# Side-chain swaps in a nanobody against ribosome hibernation promoting factor

The site on ribosome hibernation promoting factor from Burkholderiales posed a problem of mixed chemistry. Its β-strands and adjoining loops placed glutamates and lysines among isoleucines, aromatic rings and exposed backbone. A binder had to cover the nonpolar patches while compensating nearby polar groups for the water it displaced.

Target sequence: MNLKISGHHLELTPSLREFVVNKLERVLRHFDQLIGAEVILSVDKTKEKTGRQIASITVYLKGKEIFVEKCDENMYAAIDKLIDMLDRKVMQYKDKVQDHGREALKHQQPPEAEPLQ

Starting nanobody: DVQLQASGGGSVQAGGSLRLSCVASQNVSSFNAVGWYRQVPGSQRERVALIYGDDIDYAGSVEGRFTISRDNAKNSIYLQMNNLKPEDSAVYYCRAVYSGFYWGQGTQVTVSS

Co-folded model of the target and the binder:
Amino acid sequence: MNLKISGHHLELTPSLREFVVNKLERVLRHFDQLIGAEVILSVDKTKEKTGRQIASITVYLKGKEIFVEKCDENMYAAIDKLIDMLDRKVMQYKDKVQDHGREALKHQQPPEAEPLQ
Amino acid sequence: DVQLQASGGGSVQAGGSLRLSCVASQNVSSFNAVGWYRQVPGSQRERVALIYGDDIDYAGSVEGRFTISRDNAKNSIYLQMNNLKPEDSAVYYCRAVYSGFYWGQGTQVTVSS
Repeated sequence: MNLKISGHHLELTPSLREFVVNKLERVLRHFDQLIGAEVILSVDKTKEKTGRQIASITVYLKGKEIFVEKCDENMYAAIDKLIDMLDRKVMQYKDKVQDHGREALKHQQPPEAEPLQ
Repeated sequence: DVQLQASGGGSVQAGGSLRLSCVASQNVSSFNAVGWYRQVPGSQRERVALIYGDDIDYAGSVEGRFTISRDNAKNSIYLQMNNLKPEDSAVYYCRAVYSGFYWGQGTQVTVSS
């Protein structure tokens, strides 16, 4: 799997990296359309405590992307929420591939919505 | 903090060519993902071309006509658009991913019949 994990305003420890890798391999394996995935883990101290730990992923597929972002006061919890939602979106995508999926790249928003990124 | 400056849009006749350029404030070799996206008013933005690591992907509607490339020496990302069609008319945006998502300004492409 072509996976990139980056930290923004946090130290990306080996334990945190391994936690992400193990969770993602279970969700993304057997996925023929997969080009790769990019995970960004960040801290935004300007937010309330429950939203300060932010985990996002972009899954690059042939012809489309899946984007998920979740937050929590605990980074491992944010990642768990992220994985749960990603799992649902991956399952939805697999169903649509057999129906010539028409899902647009809704989460790629131009400068009008930069804060999403 | 990454800044991207897109340019090269304009008006052309169907069948013509344009080359879009996107100059980055950092080494483009450091970006794991770079791409070109387009949007027609009232529609969702669509991915036109992607470089992710060593992989390149194109939207089916542009495959064979468009070529994405990266020039590390010039810190630039290009989209060569050949055999343009009226349906290619849109605002085109470049995007880079490096610890976050960074978008260039839109550049308008207009293809007339």

All structures and binding changes came from a computational model that evaluated predicted interfaces, and none was measured. Each trial applied a swap to the incumbent, the best design up to that point. Residues are numbered sequentially along each chain, without an antibody numbering scheme.

## 1. R95N

The first swap placed asparagine at the base of the nanobody's CDR3, where R95 formed a salt bridge with target E65. It was computed to be highly unfavorable, and the starting design remained the incumbent. The variant could not be placed on the target with confidence. Asparagine is short and neutral, so it probably lacked both the reach and the charge to engage the glutamate.

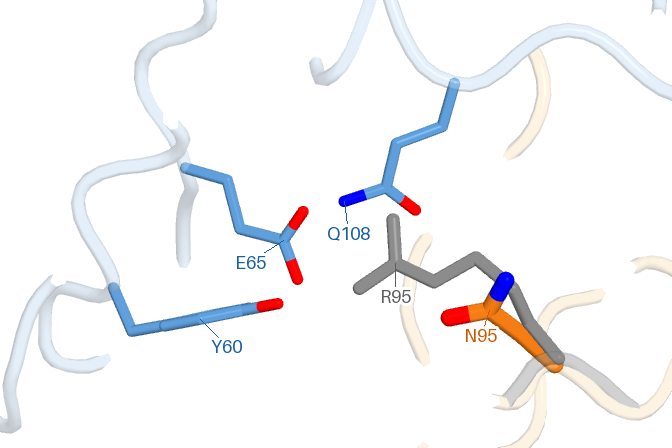
R95N laid onto the earlier design's pose near target Y60, E65 and Q108, with the old side chain gray, the new one orange and target residues blue. The close-ups each come from a single predicted structure, whose polar contacts are dashed; the text follows the consensus of the predictions, so the two can differ.

## 2. D57Y

In CDR2, D57 lay against target I35 and K62 and hydrogen-bonded to the backbone of target G63. Its replacement by tyrosine was predicted to destabilize the complex and was dropped. The pose shifted, and the tyrosine retained only the I35 contact, which binder D55 lost. New contacts elsewhere, including a hydrogen bond from binder R95 to target T58, did not compensate. A small acid probably suited this lysine-bearing loop better than a bulky ring.

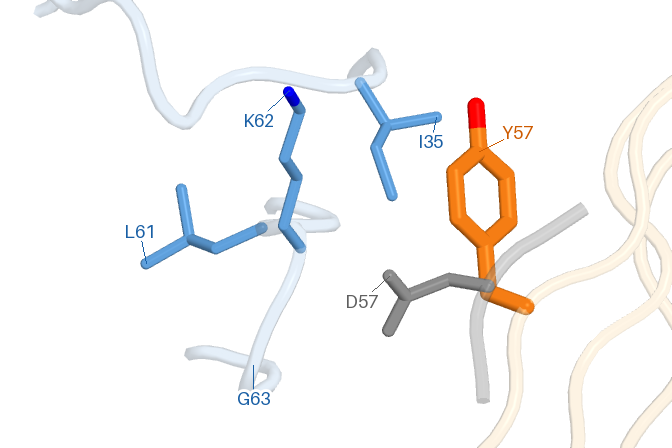
D57Y with target I35, L61, K62 and G63.

## 3. A33S

Serine added a hydroxyl to A33, a CDR1 residue that rested against target Y60. The variant outperformed the incumbent in silico and replaced it. S33 preserved the packing and formed hydrogen bonds with target E38 and Y60. Binder R95 also gained a hydrogen bond to Y60, and binder Y52 reached target K4. The hydroxyl appeared to satisfy two polar neighbors at little cost in volume.

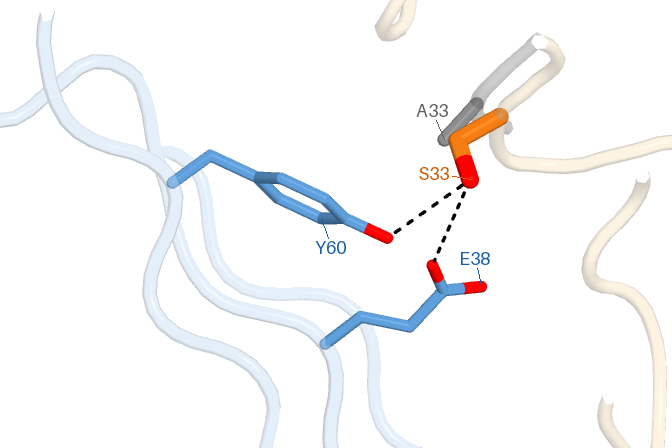
A33S with target E38 and Y60.

## 4. N32W

The adjacent CDR1 residue, N32, contacted target K4 and E38 and hydrogen-bonded to the latter. With tryptophan there, the nanobody was predicted to bind far more weakly, and the swap was discarded. No reliable binding arrangement emerged. The large indole may have crowded the two charged target side chains while removing a well-placed partner for the glutamate.

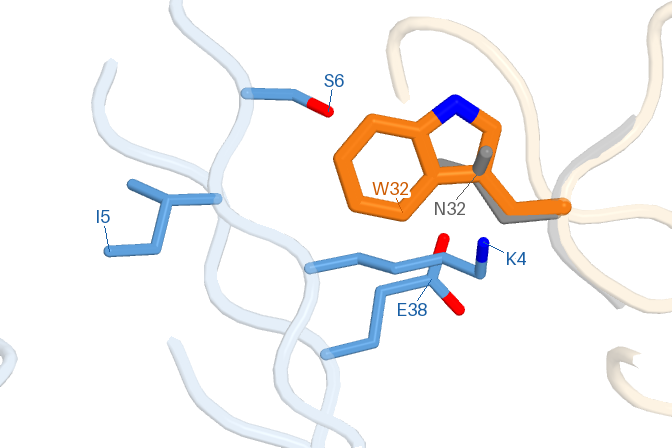
N32W laid onto the earlier design's pose, with target K4, I5, S6 and E38.

## 5. L50G

This swap removed the side chain of L50, a CDR2 residue in contact with target Y60. The variant underperformed severely in silico and was not retained. Its position on the target was uncertain, leaving no dependable contacts to compare. Glycine would have left a gap beside the tyrosine ring, and its flexibility may also have loosened the nanobody's own strand.

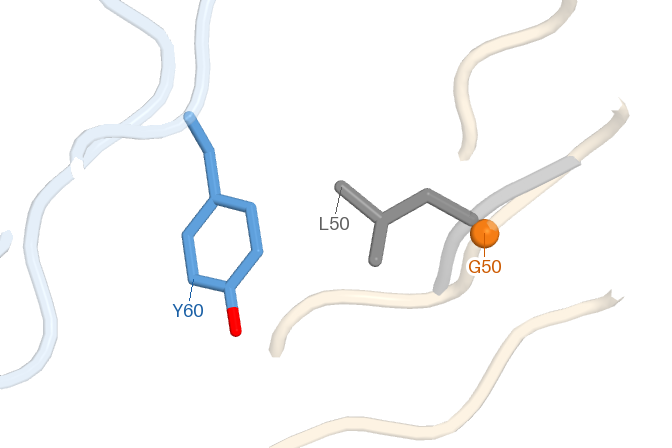
L50G laid onto the earlier design's pose, with target Y60.

## 6. Y52D

Aspartate replaced Y52 in CDR2, which touched target N2, K4, G36, E38 and Y60 and hydrogen-bonded to the backbone of N2 and A37. A large destabilization of the complex was predicted, so the incumbent stood. The model found no trustworthy pose. The likely causes were the loss of a broad packing surface and the arrival of a negative charge near target E38.

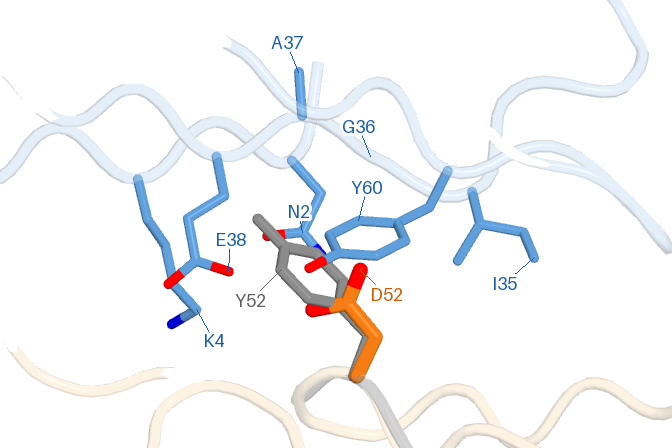
Y52D laid onto the earlier design's pose, with target N2, K4, G36, A37, E38 and Y60.

## 7. G100N

G100 in CDR3 only grazed target I40 before it was changed to asparagine. The swap was computed to be roughly neutral and was not adopted. N100 was just as marginal a contact. Binder F101 gained packing with target I40 and binder W103 with target P115, while binder S99 lost touch with target H8. The position seemed too peripheral for this added side chain to matter.

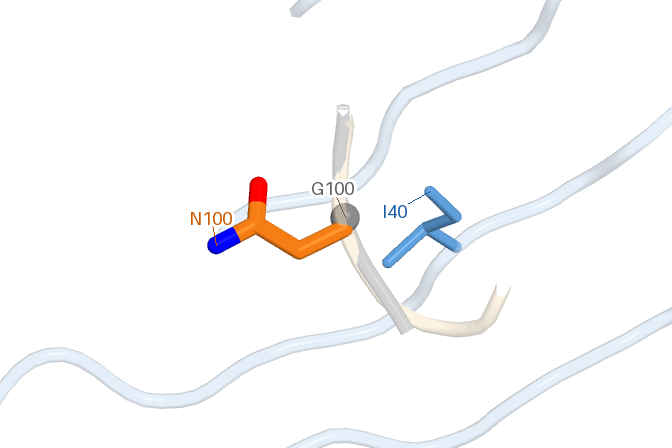
G100N with target I40, showing the old binder laid onto the new pose.

## 8. R95M

By this point binder R95 made a hydrogen bond to target Y60 as well as its salt bridge with target E65. Methionine at this position was computed to be unfavorable, and arginine was kept. M95 made only glancing contact with Y60, and binder N32 lost its hydrogen bond to target E38. A few new contacts elsewhere did not offset these losses. Together with R95N, the result suggested that a long chain supplied part of what the position needed and the charged guanidinium supplied the rest.

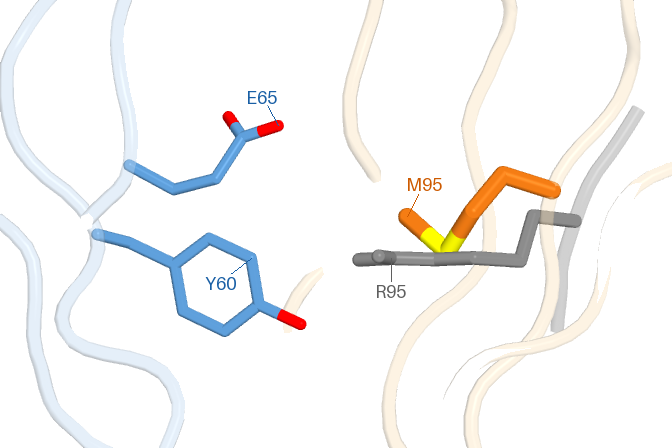
R95M with target Y60 and E65.

## 9. S33D

Aspartate was substituted for binder S33, the hydrogen-bond partner of target E38 and Y60. Much weaker binding was predicted, and the serine stayed. The variant yielded no well-defined complex. Unlike a hydroxyl, an ionized carboxylate cannot donate a hydrogen bond, and here it would probably have repelled E38 at close range.

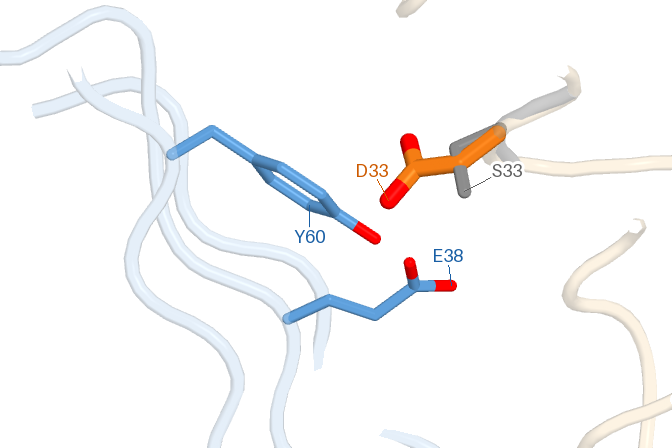
S33D laid onto the earlier design's pose, with target E38 and Y60.

## 10. N32S

This trial shortened binder N32, which lay against target K4 and hydrogen-bonded to target E38, to serine. The variant matched the incumbent in silico without displacing it. S32 still bonded to E38, and its backbone formed a hydrogen bond with K4. Either small polar residue apparently sufficed, provided it could reach the glutamate.

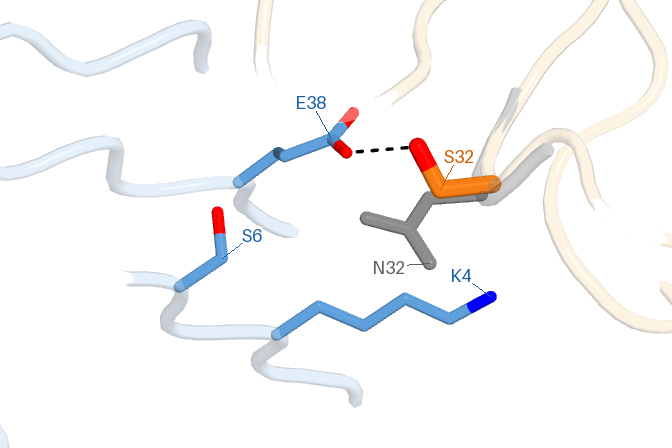
N32S with target K4, S6 and E38.

## 11. N32Q

Glutamine extended binder N32 by one methylene, preserving the amide that had bonded to target E38 beside target K4. The variant underperformed in silico and was set aside. Q32 touched both residues but lacked the hydrogen bond, and binder S99 lost its contact with target H8. The longer chain probably carried the amide out of position. The three swaps at this site thus pointed to a preference for short polar side chains.

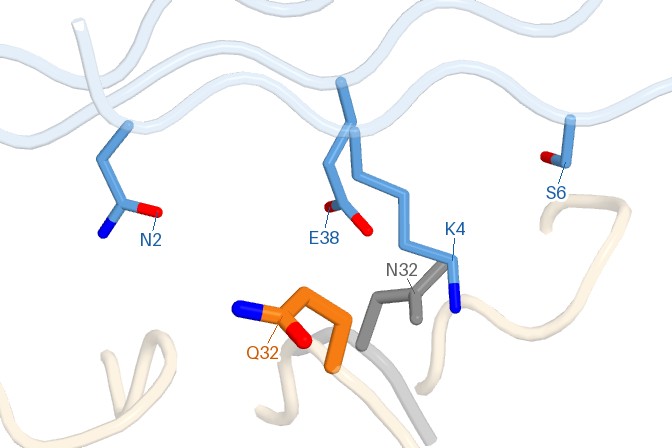
N32Q with target N2, K4, S6 and E38.

## 12. Y52R

Arginine replaced binder Y52, whose contacts ran from target N2 and K4 across G36 and A37 to E38 and Y60. The swap was predicted to destabilize the complex strongly and was rejected. R52 bonded to the backbone of target N2 and I35 and still touched G36, E38 and Y60, but the pose moved. Binder S33 lost its hydrogen bond to Y60, and framework residue R47 disengaged from target K64. Both charges tested at position 52 had fared badly, suggesting a patch ill suited to burying an ion.

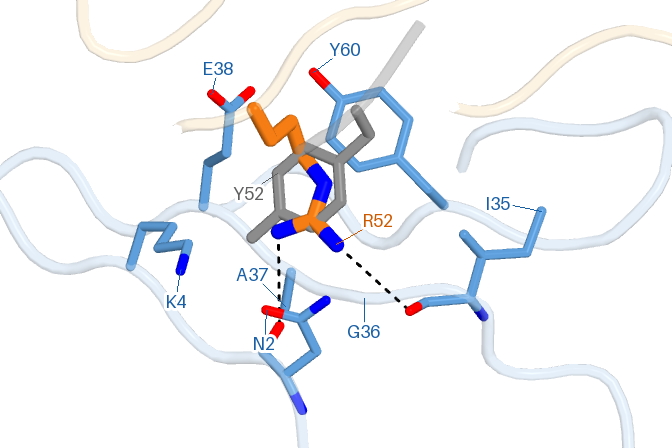
Y52R with target N2, K4, I35, G36, E38 and Y60.

## 13. Y52L

Leucine removed both the aromatic ring of binder Y52 and the hydroxyl available to the target backbone at N2 and A37. Predicted binding was essentially unchanged, and the incumbent was kept. L52 covered target N2, G36, E38 and Y60, and its own backbone bonded to N2. The binder gained hydrogen bonds to target S6 and K62 but lost some packing with K64 and I35. Nonpolar coverage therefore seemed to matter more here than the tyrosine hydroxyl.

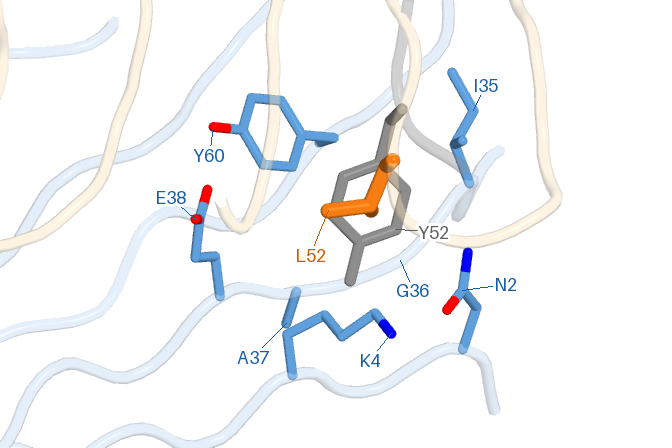
Y52L with target N2, K4, G36, A37, E38 and Y60.

## 14. S99D

In CDR3, S99 rested against target H8 without a hydrogen bond. The aspartate variant was predicted to bind more tightly and became the incumbent. D99 kept the contact and added a hydrogen bond to the histidine, while binder F101 gained packing with target I40. A carboxylate is a good acceptor for an imidazole NH, which plausibly explained the gain. In contrast to S33D, this swap directed the acid toward a complementary partner.

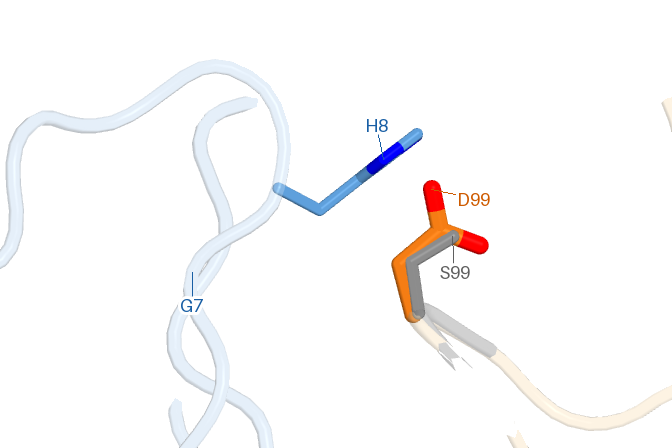
S99D with target G7 and H8.

## 15. S33A

Reverting binder S33 to alanine removed the hydroxyl that bonded to target E38 and Y60, this time with D99 present. The reversion was computed to be unfavorable and was not carried forward. A33 still touched Y60, but both hydrogen bonds disappeared, with no other contact changes. This supported the inference that the hydroxyl itself accounted for the benefit in trial 3.

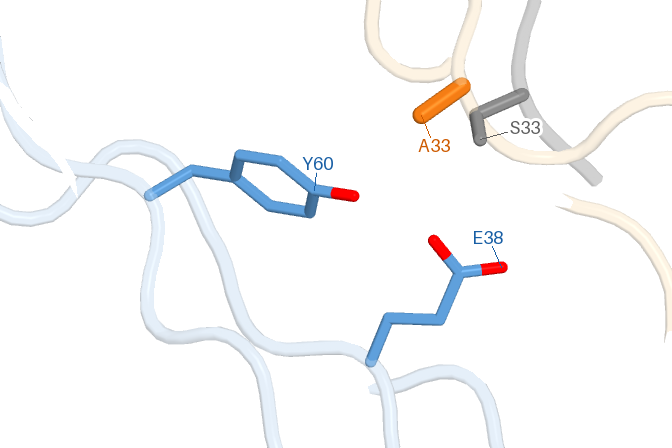
S33A with target E38 and Y60.

## 16. Y52F

In the incumbent, binder Y52 hydrogen-bonded to the backbone of target N2, K4 and A37 and contacted N2, I35, G36, E38 and Y60. Phenylalanine, which lacks only the hydroxyl, was predicted to stabilize the complex, and the variant took over as incumbent. F52 made no hydrogen bonds but lay against target N2, K4, G36, A37, E38 and Y60. Binder D57 also gained a salt bridge with target K62. The hydroxyl's bonds may not have repaid the cost of stripping away its water, and the ring may have offered broader coverage than leucine.

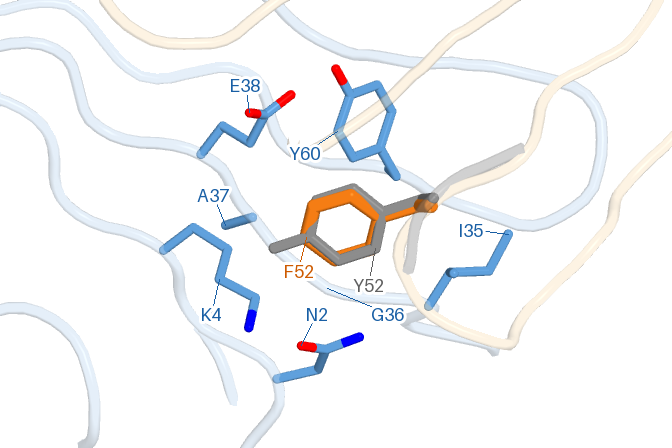
Y52F with target N2, K4, G36, A37, E38 and Y60.

## 17. S33H

Histidine introduced a polar ring in place of binder S33, which bonded to target E38 and Y60. The variant underperformed by a wide margin in silico, leaving the incumbent in place. H33 retained both hydrogen bonds, so its own contacts did not explain the result. Elsewhere, binder R47 lost its hold on target K64 and binder F52 lost target K4, while new contacts formed with target I35 and P110. The larger side chain may have strained the surrounding fit.

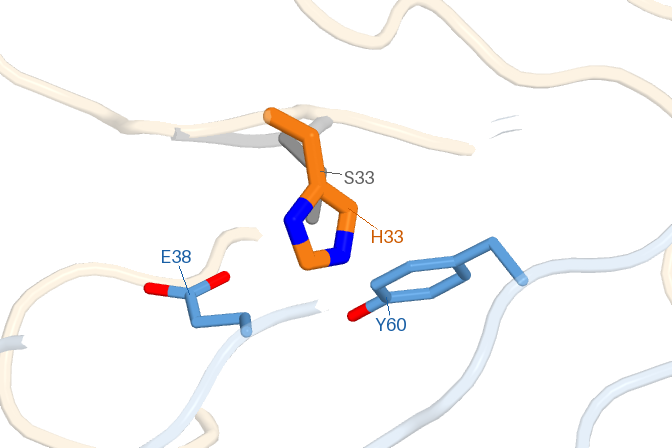
S33H with target E38 and Y60, showing the old binder laid onto the new pose.

## The best design and the target's preferences

The best design carried A33S + Y52F + S99D. It was predicted to bind much more tightly than the starting nanobody, through a confidently modelled interface.

Final sequence: DVQLQASGGGSVQAGGSLRLSCVASQNVSSFNSVGWYRQVPGSQRERVALIFGDDIDYAGSVEGRFTISRDNAKNSIYLQMNNLKPEDSAVYYCRAVYDGFYWGQGTQVTVSS

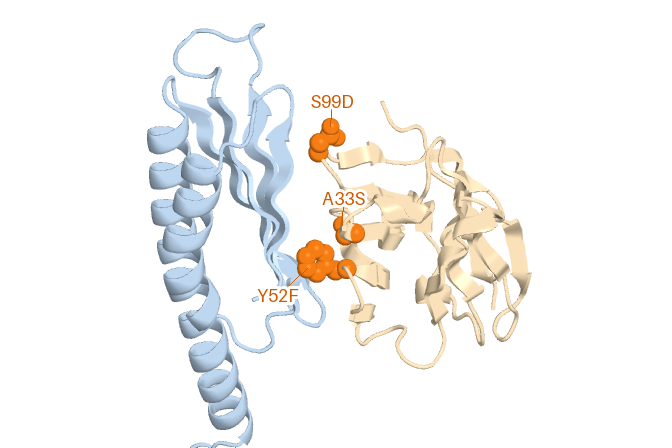
The whole final complex, with the target pale blue, the binder pale orange and the side chains changed by A33S + Y52F + S99D as orange spheres.

The predictions favored an interface centered on target E38, Y60 and E65. Around E38 they favored small, neutral hydrogen-bond donors: asparagine or serine at binder position 32 and serine at 33. Nonpolar packing was preferred beside them, with leucine at 50 against Y60 and phenylalanine at 52 over the patch around target G36. Tyrosine and leucine were workable but lesser choices at 52.

Charges were favored where they met a complementary partner. Binder R95 paired with target E65, D57 with the target K62 loop, and D99 with target H8. Framework residues Y37 and R47 also engaged E65, and binder F101 covered target I40 and F67, although these three positions were never varied.

The predictions argued against acid at binder position 33, either charge at 52, and enlargement of the side chains at 32, 33 or 57. They also disfavored removing the leucine side chain at 50 or giving up the arginine at 95. Across the site, an added polar group was favored when its size and partner both fitted, and hydrogen bonds alone did not guarantee a predicted gain.